# Mutating a nanobody against an AAA lid domain

The starting design was a 119-residue nanobody (VHH) modelled against a ChlI/MoxR AAA lid domain-containing protein from the TACK group.

Target sequence: MKKYIVEIVNKIRSMKEIRIGPGPRASIWLYKGSRALAFIEGRGYVIPDDVKKIALLAIPHRFKLKPEVDIEPIEIVRKALEEVEVPKL

Starting nanobody: QVQLQESGGGLVQAGGSLRLSCAASGSISRFDYMGWYRQAPGKLRELVAAINILGYTIYADSVKGRFTISRDNAKNTVYLQMNSLKAEDTAVYYCNAVGPTDEDVLQYWGQGTQVTVSS

Here is the predicted structure of the unmutated complex.
């Protein structure tokens, strides 16, 4: 799951709409938040759905778009989640 | 320290409505996101709804279209409007808040409020 998390963050950093990408700690936040969600829901392991939920909540405010872009930050996160391959069990 | 206080729970007939409130107090003035979890007897706790600092929301599939999360930043309060309640919505509802440190994911919890939906 760590690779999937890093790929999501790196995907956002690479997007042309991004002026300032998510910082290095965004992956740590996503990892720890996803583990916390899994634990709260009684699981000892993270699933891709945990990562997707935490990404939507925690990442949209951790990057800045170029001034000329008229896309909402949440749509950038959704696009990254669509484009990064979801790991198989 | 941060304290979360839930209110608005109670007994309601199926098809009815309740509004839950969660007021945050203490030294932290903002959170990355806040939300509601619920736990029915003999069941695992589940995420119901969450709202982030920008106002984006997520919902469990089982409550979409019936529940609405919102917040009042001036009061540091999050609300859960619960409409078209069903017996399966019966649970203890817990307020949760997450943030603000980048080094750790700090979780804060309320004590829970009981929601009971009768037939």
């Amino acid at each position: 799951m760590k690779k999937y998390i890093v790929e999501i963050v790196n995907k956002i950093r690479s997007m042309k709409e991004i002026r300032i990408g998510p910082g290095p700690r965004a992956s740590i936040w996503l990892y720890k938040g996803s583990r916390a969600l899994a634990f709260i829901e009684g699981r000892g392991y993270v699933i891709p759905d945990d990562v997707k939920k935490i990404a939507l909540l925690a990442i949209p405010h951790r990057f800045k778009l170029k001034p000329e872009v008229d896309i909402e930050p949440i749509e950038i996160v959704r696009k990254a989640l669509e484009e990064v391959e979801v790991p198989k069990l | 320290q941060v304290q979360l206080q839930e209110s608005g729970g109670g007994l309601v007939q199926a098809g009815g409505s309740l509004r839950l409130s969660c007021a945050a107090s203490g030294s932290i003035s903002r959170f990355d996101y806040m939300g509601w979890y619920r736990q029915a007897p003999g069941k695992l706790r589940e995420l119901v709804a969450a709202i982030n600092i920008l106002g984006y929301t997520i919902y469990a599939d089982s409550v979409k279209g019936r529940f609405t999360i919102s917040r009042d930043n001036a009061k540091n309060t999050v609300y859960l409007q619960m409409n078209s309640l069903k017996a399966e919505d019966t649970a203890v509802y817990y307020c949760n808040a997450v943030g603000p440190t980048d080094e750790d994911v700090l979780q804060y919890w309320g004590q829970g409020t009981q929601v009971t939906v009768s037939s």

Numbering is sequential along each chain, with no antibody scheme applied. Binding was never measured: every structure and outcome here comes from computational prediction.

The nanobody lay across a largely helical surface. Its CDR1 and CDR2 covered target L57 and the loop holding P60, H61 and R62, while CDR3 reached target W29 and K32. Framework residues Y37, L44, R45, L47 and W109 met target L37, I40, E41 and G42.

Each round mutated the working design, the best nanobody up to that point, and was judged against it.

## Round 1: D32→V, Y33→I, G99→S

In CDR1, D32 packed against target W29 and H61 and formed a salt bridge with R62, while Y33 rested on target L57. G99 in CDR3 grazed target W29. The mutations were predicted to be strongly deleterious. V32 and I33 preserved the packing, but the salt bridge vanished and S99 made no steady contact. Losing the charge pair probably contributed.

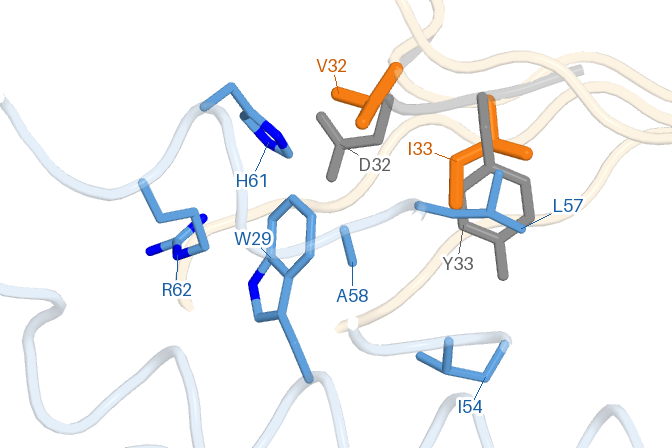
D32→V and Y33→I near target W29, L57, H61 and R62, with old side chains gray, new ones orange and target residues blue. Only one of the repeated predictions is pictured each time, with dashes for its possible hydrogen bonds; only those that persist from model to model count as bonds in the text.

## Round 2: D32→Y, N52→R

D32 again supplied the bridge to target R62, and N52 in CDR2 packed on target L57 and hydrogen-bonded to its backbone. The variant was predicted to bind far worse and could not be placed reliably. Both replacements were larger, so crowding may have compounded the loss of polar contacts.

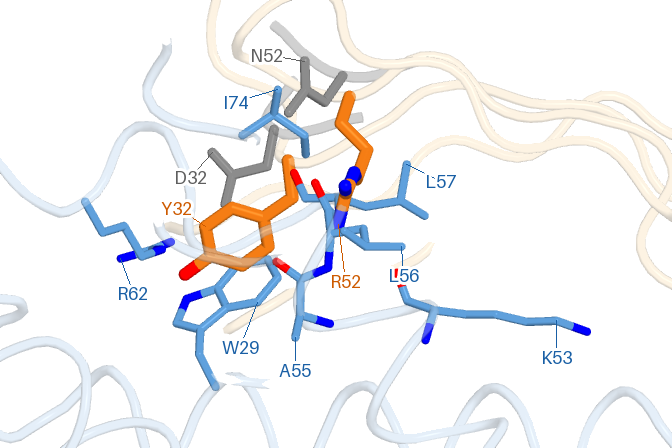
D32→Y and N52→R overlaid on the earlier pose, near target W29, L56, L57 and R62.

## Round 3: L54→R, Y56→F, D102→S

In CDR2, L54 covered target P60 and H61, and Y56 touched target P60 and I74 and hydrogen-bonded to E72. D102 in CDR3 paired with target R62. A large predicted loss followed, with no dependable pose. Removing a hydroxyl, removing an acid or putting a charge against proline could each have been costly.

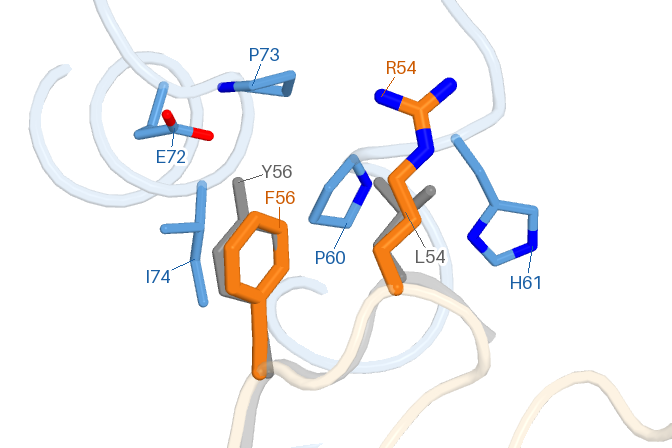
Y56→F and L54→R beside target P60, H61, E72 and I74.

## Round 4: Y33→F, L54→Y, T101→E

Y33 sat on target L57, L54 on target P60 and H61, and T101 in CDR3 made a backbone hydrogen bond with target W29. The variant underperformed badly in silico. Its placement was uncertain, leaving no contacts to explain why.

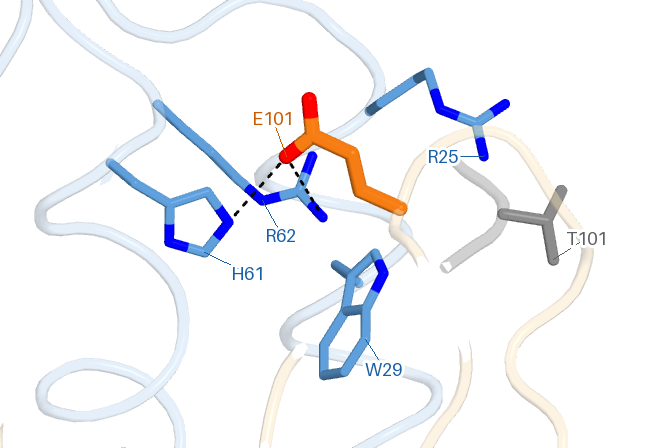
T101→E among target R25, W29, H61 and R62.

## Round 5: Y33→P, I53→V, L54→P

These side chains spanned the target from L57 to H61, with I53 of CDR2 leaning on the histidine. The mutations were predicted to be highly deleterious, and no convincing pose emerged. Proline restricts the backbone and lacks an amide hydrogen, so two of them may have distorted the loops.

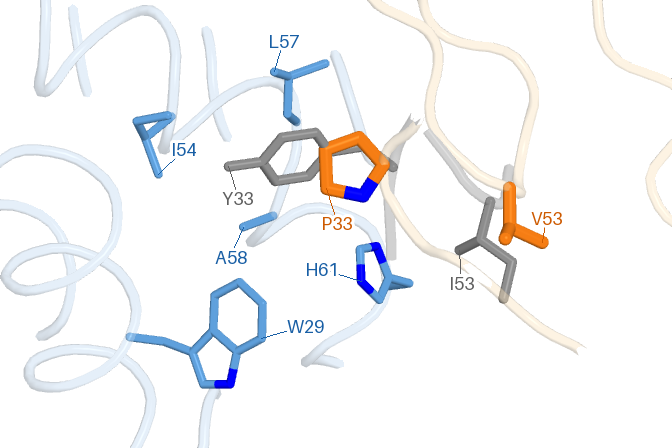
Y33→P and I53→V superimposed on the earlier pose, near target L57, A58 and H61.

## Round 6: D32→M, I58→L, T101→V

D32 bridged to target R62, I58 in CDR2 packed against target K53, L56 and L57, and T101 bonded to target W29. The modelled interface deteriorated sharply.

The new leucine kept its neighbours and Y33 gained target I54, but M32 touched only target W29 and V101 disengaged. Binder L47 also lost its hydrogen bond to target E41, and V105 its packing on target W29. The missing polar anchors plausibly loosened the whole fit.

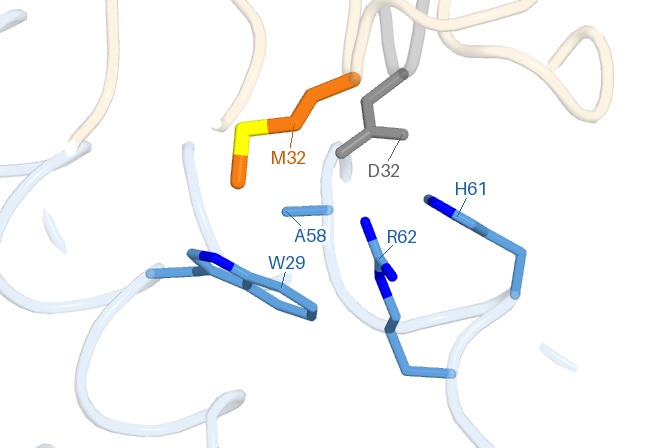
D32→M with target W29, A58, H61 and R62.

## Round 7: L54→E, Q107→D

L54 lay over target P60 and H61, whereas Q107 in CDR3 only brushed target A36 and I40. Predicted binding was much worse, with no trustworthy pose. Both mutations put acids beside largely nonpolar surface, where shedding water would probably be expensive.

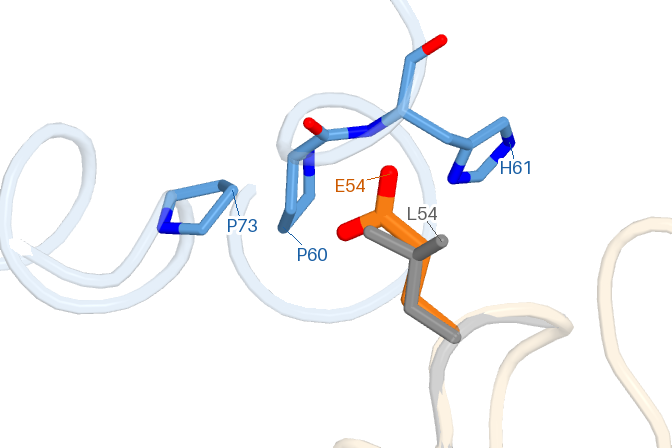
L54→E overlaid on the earlier pose, beside target P60, H61 and P73.

## Round 8: G55→S, E103→D, D104→E

G55 in CDR2 had no steady contact. In CDR3, E103 made a backbone hydrogen bond with target K32, and D104 formed a salt bridge with the same lysine. The combination was predicted to be beneficial and became the working design.

D103 kept the backbone bond and added a salt bridge to target R25, while Y33 gained packing on target W29. E104 only skimmed target W29 and K32, and S55 stayed clear. Exchanging the acids' lengths preserved their charge and may have suited this basic patch better, though no mutation was tested alone.

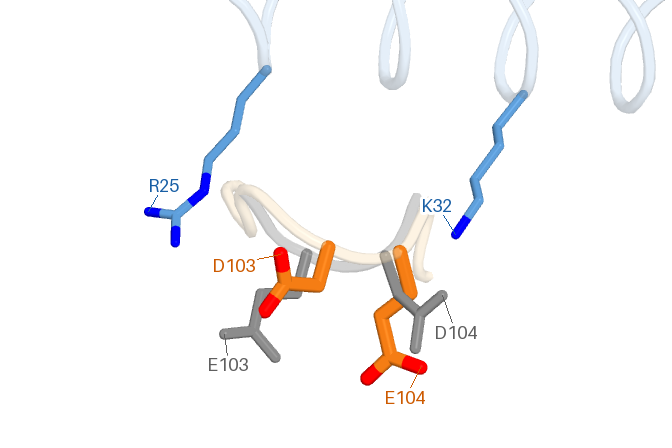
E103→D and D104→E next to target R25 and K32.

## Round 9: N52→Y, D103→Q

N52 bonded to the backbone of target L57, and D103 engaged target R25 and K32. The result was a large predicted loss without a reliable pose. Tyrosine may have been too bulky so near the target backbone, and neutral glutamine could not form a salt bridge.

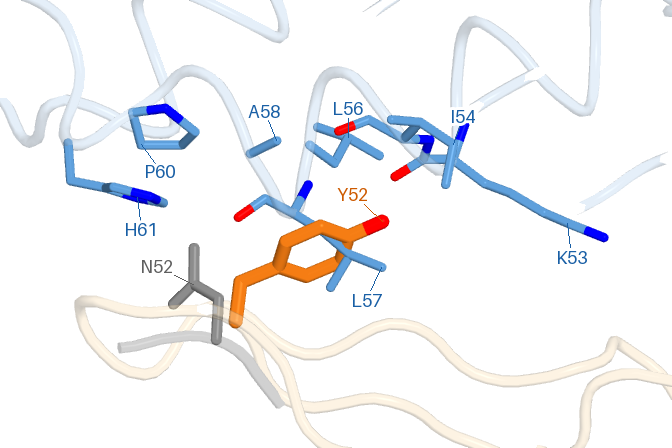
N52→Y laid onto the earlier pose, near target L56, L57, A58 and H61.

## Round 10: S29→D, V98→A, Q107→A

Binder S29 in CDR1 had no steady contact, V98 in CDR3 packed on target W29, and Q107 grazed target A36 and I40. The variant underperformed in silico.

None of the new residues held a contact. T101 also lost its bond to target W29, and D102 and D103 lost their contacts with target R25. The smaller side chains may have left CDR3 less well supported.

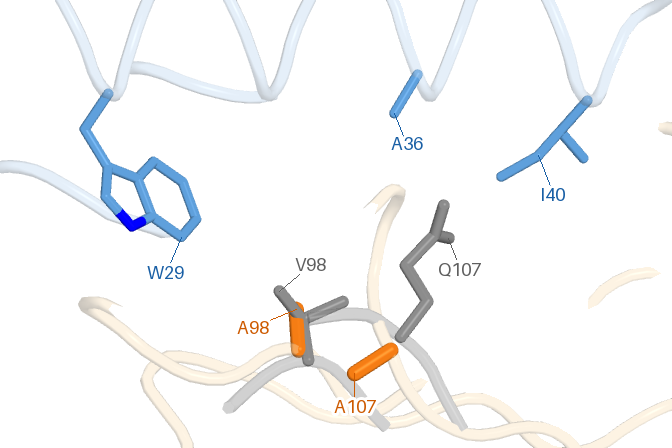
V98→A and Q107→A near target W29, A36 and I40.

## Round 11: I58→V, P100→L, D103→E

I58 touched target K53, L56 and L57, P100 in CDR3 had no steady partner, and D103 contacted target R25 and K32. The modelled interface improved, and these mutations were carried forward.

V58 kept the same neighbours, while L100 packed on target W29 and A58. E103 retained its backbone bond but not the bridge to target R25. Y33 gained target A58, D102 made a backbone bond with target R25, and E104 paired with target K32. D32, Y33 and V98 all left target W29, suggesting that leucine had taken over that nonpolar surface, although its share of the gain was not isolated.

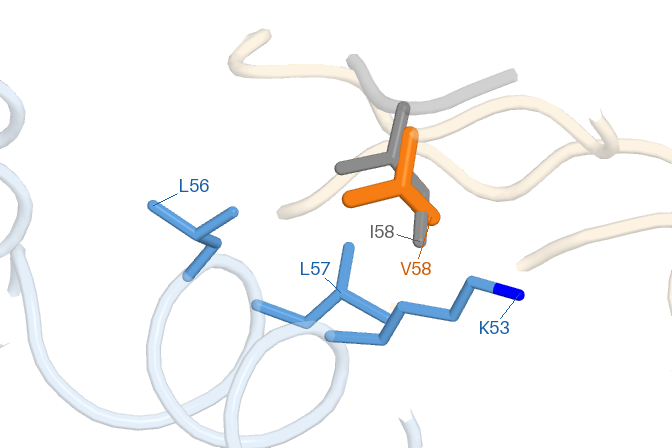
I58→V against target K53, L56 and L57.

## Round 12: Y33→F, V105→M

Y33 now covered target L57 and A58, and V105 in CDR3 nestled against target W29, K32 and G33. The pair was predicted to be strongly deleterious.

F33 kept only target L57, and M105 shifted to target G33 and A36. L100 gained a backbone bond with target R62, but E104 lost its salt bridge. The longer methionine may have displaced CDR3, and the missing tyrosine hydroxyl may also have mattered.

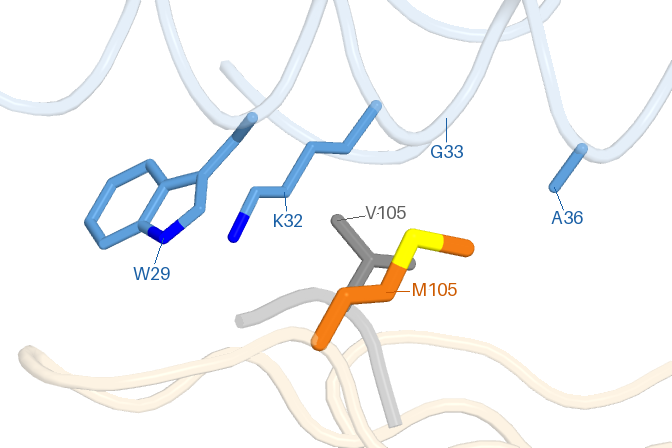
V105→M among target W29, K32, G33 and A36.

## Round 13: L54→V, L100→N

L54 reached target P60, H61 and P73, while L100 packed on target W29 and A58. The modelled interface deteriorated greatly.

V54 touched only target H61. N100 kept target W29 and made a backbone bond with R62, but lost A58. Y56 lost its bond to target E72, and V105 its contact with target G33. Both leucines probably supplied nonpolar coverage that the replacements could not match.

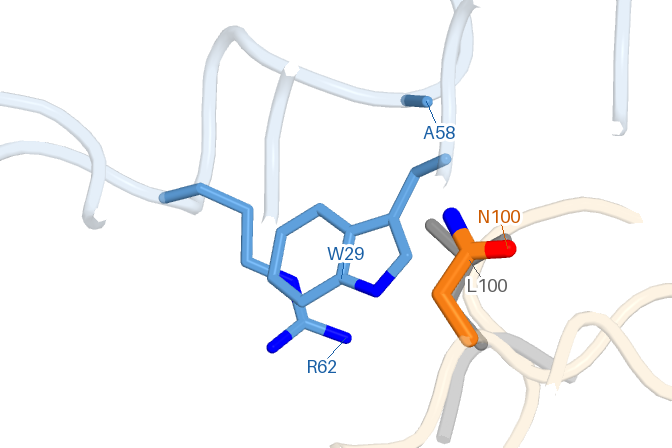
L100→N beside target W29, A58 and R62.

## Round 14: Y33→R, E104→D

Y33 rested on target L57 and A58, and E104 paired with target K32. The variant was predicted to bind far worse and had no credible pose. Aspartate at 104 had bridged to that lysine in the starting design, so arginine against nonpolar residues seemed the likelier problem.

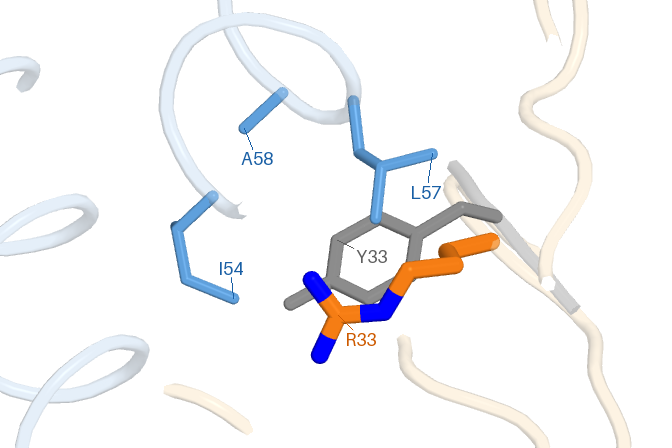
Y33→R near target I54, L57 and A58.

## Round 15: Y33→W, L54→N, V105→A

All three original residues provided packing: Y33 on target L57 and A58, L54 around target P60, and V105 around target W29. The predicted loss was large and the pose uncertain. Extra bulk, added polarity and a shortened side chain were all plausible causes.

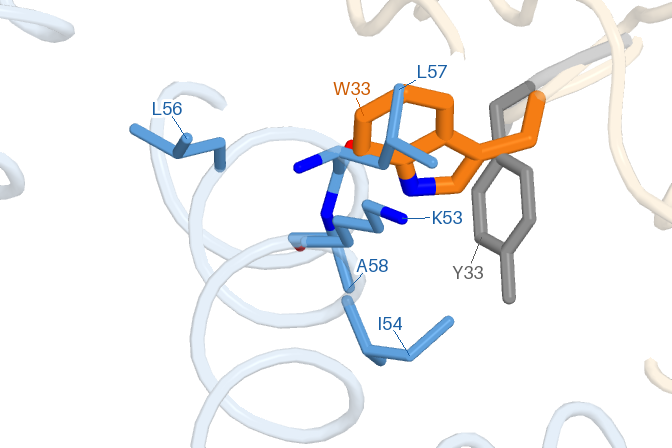
Y33→W superimposed on the earlier pose, near target I54, L57 and A58.

## Round 16: Y33→K, N52→Y, E104→D

Y33 and N52 both contacted target L57, while E104 bridged to target K32. The variant underperformed heavily in silico, with no reliable placement. A charge and a bulky ring introduced together may have disrupted the fit around that leucine.

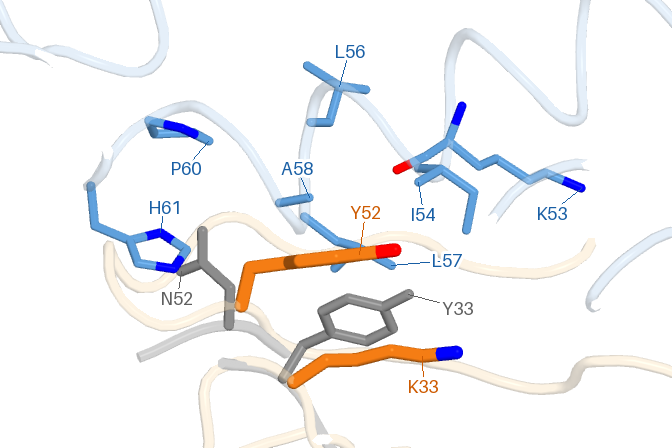
N52→Y and Y33→K overlaid on the earlier pose, around target L56, L57 and A58.

## Round 17: D32→W, T101→F

D32 now hydrogen-bonded to target H61 and still paired with R62, and the backbone of T101 bonded to target W29. Predicted binding was far worse, and the complex could not be modelled with confidence. Two large aromatics may have crowded this region while removing the acid that complemented the target's arginine.

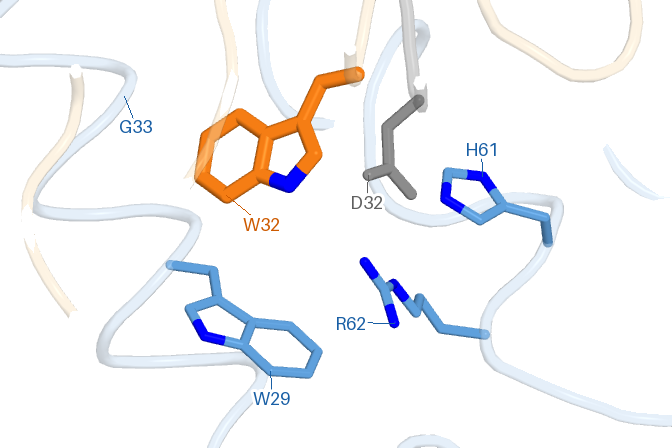
D32→W among target W29, G33, H61 and R62.

## Round 18: I51→V, L106→P

I51 in CDR2 made only glancing contact with target L57, and L106 in CDR3 had no steady partner. The variant outperformed the working design in silico and replaced it.

V51 still only grazed target L57, and P106 stayed out of contact, so the contacts did not explain the gain. Proline may have stiffened CDR3 in a useful shape, but that is conjecture.

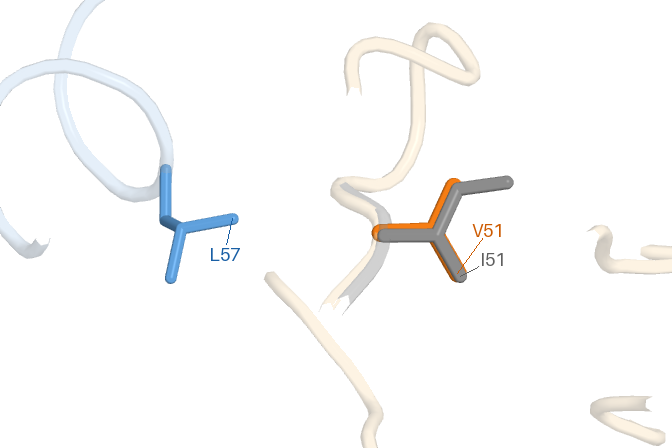
I51→V beside target L57.

## Round 19: I53→P, L100→Y, D102→E

I53 leaned on target H61, L100 packed against target W29, A58 and R62, and D102 made a backbone bond with target R25. The mutations were predicted to be strongly deleterious.

P53 kept its contact, but Y100 only brushed target R62, and E102 only brushed target R25 and W29. Binder D32 and V98 returned to target W29, and N52 gained target H61. Tyrosine apparently fitted the leucine's site poorly, and the recovered packing did not compensate.

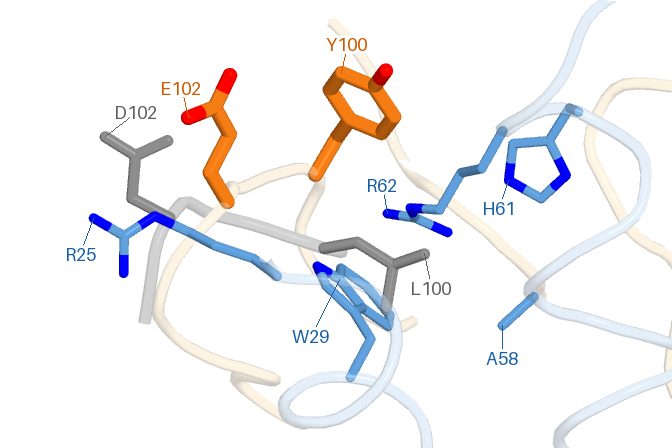
L100→Y and D102→E near target R25, W29, A58 and R62.

## The resulting design

The best design came from round 18. It had a confidently modelled interface and was predicted to bind far better than the start. It carried I51→V, G55→S, I58→V, P100→L, D104→E and L106→P, with position 103 back at its original glutamate.

Final nanobody: QVQLQESGGGLVQAGGSLRLSCAASGSISRFDYMGWYRQAPGKLRELVAAVNILSYTVYADSVKGRFTISRDNAKNTVYLQMNSLKAEDTAVYYCNAVGLTDEEVPQYWGQGTQVTVSS

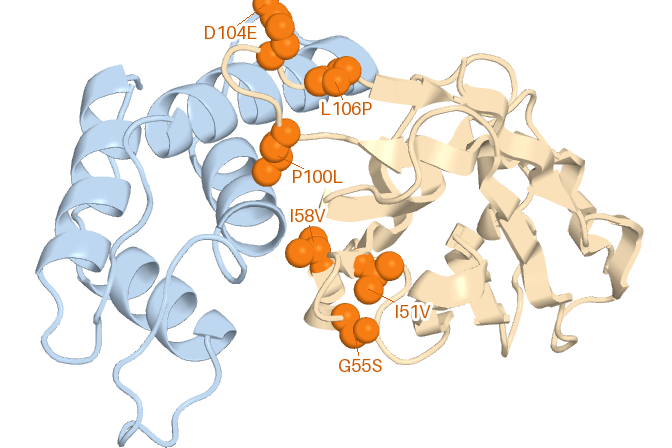
The whole final complex, with the target pale blue, the nanobody pale orange and side chains that differ from the start as orange spheres.

## What this target wants from a binder

The predictions favored nonpolar packing flanked by well-placed polar groups. Binder Y33 covered target L57 and A58, with the small amide of N52 bonding to the target backbone. Leucine at 54 suited target P60 and H61, next to Y56 and its hydrogen bond to target E72. Medium-sized aliphatic residues served at 100 and 105, around target W29, and at 58, against target L56 and L57. The unmutated framework covered target L37 and I40.

The models also favored acids facing the target's basic residues. In the final complex, binder D32 paired with target R62, E103 with target R25 and E104 with target K32, while the backbones of T101 and D102 helped anchor CDR3.

Every variant that replaced binder D32, Y33, N52, L54 or T101 suffered a large predicted loss. Because mutations always came in groups, these are patterns rather than verdicts on single residues. On that evidence, the predictions favor keeping the acids, preserving the fitted hydrophobic side chains, and avoiding extra bulk or charge against the nonpolar patches. The predicted gains came from conservative swaps combined with changes at positions that had no steady contact.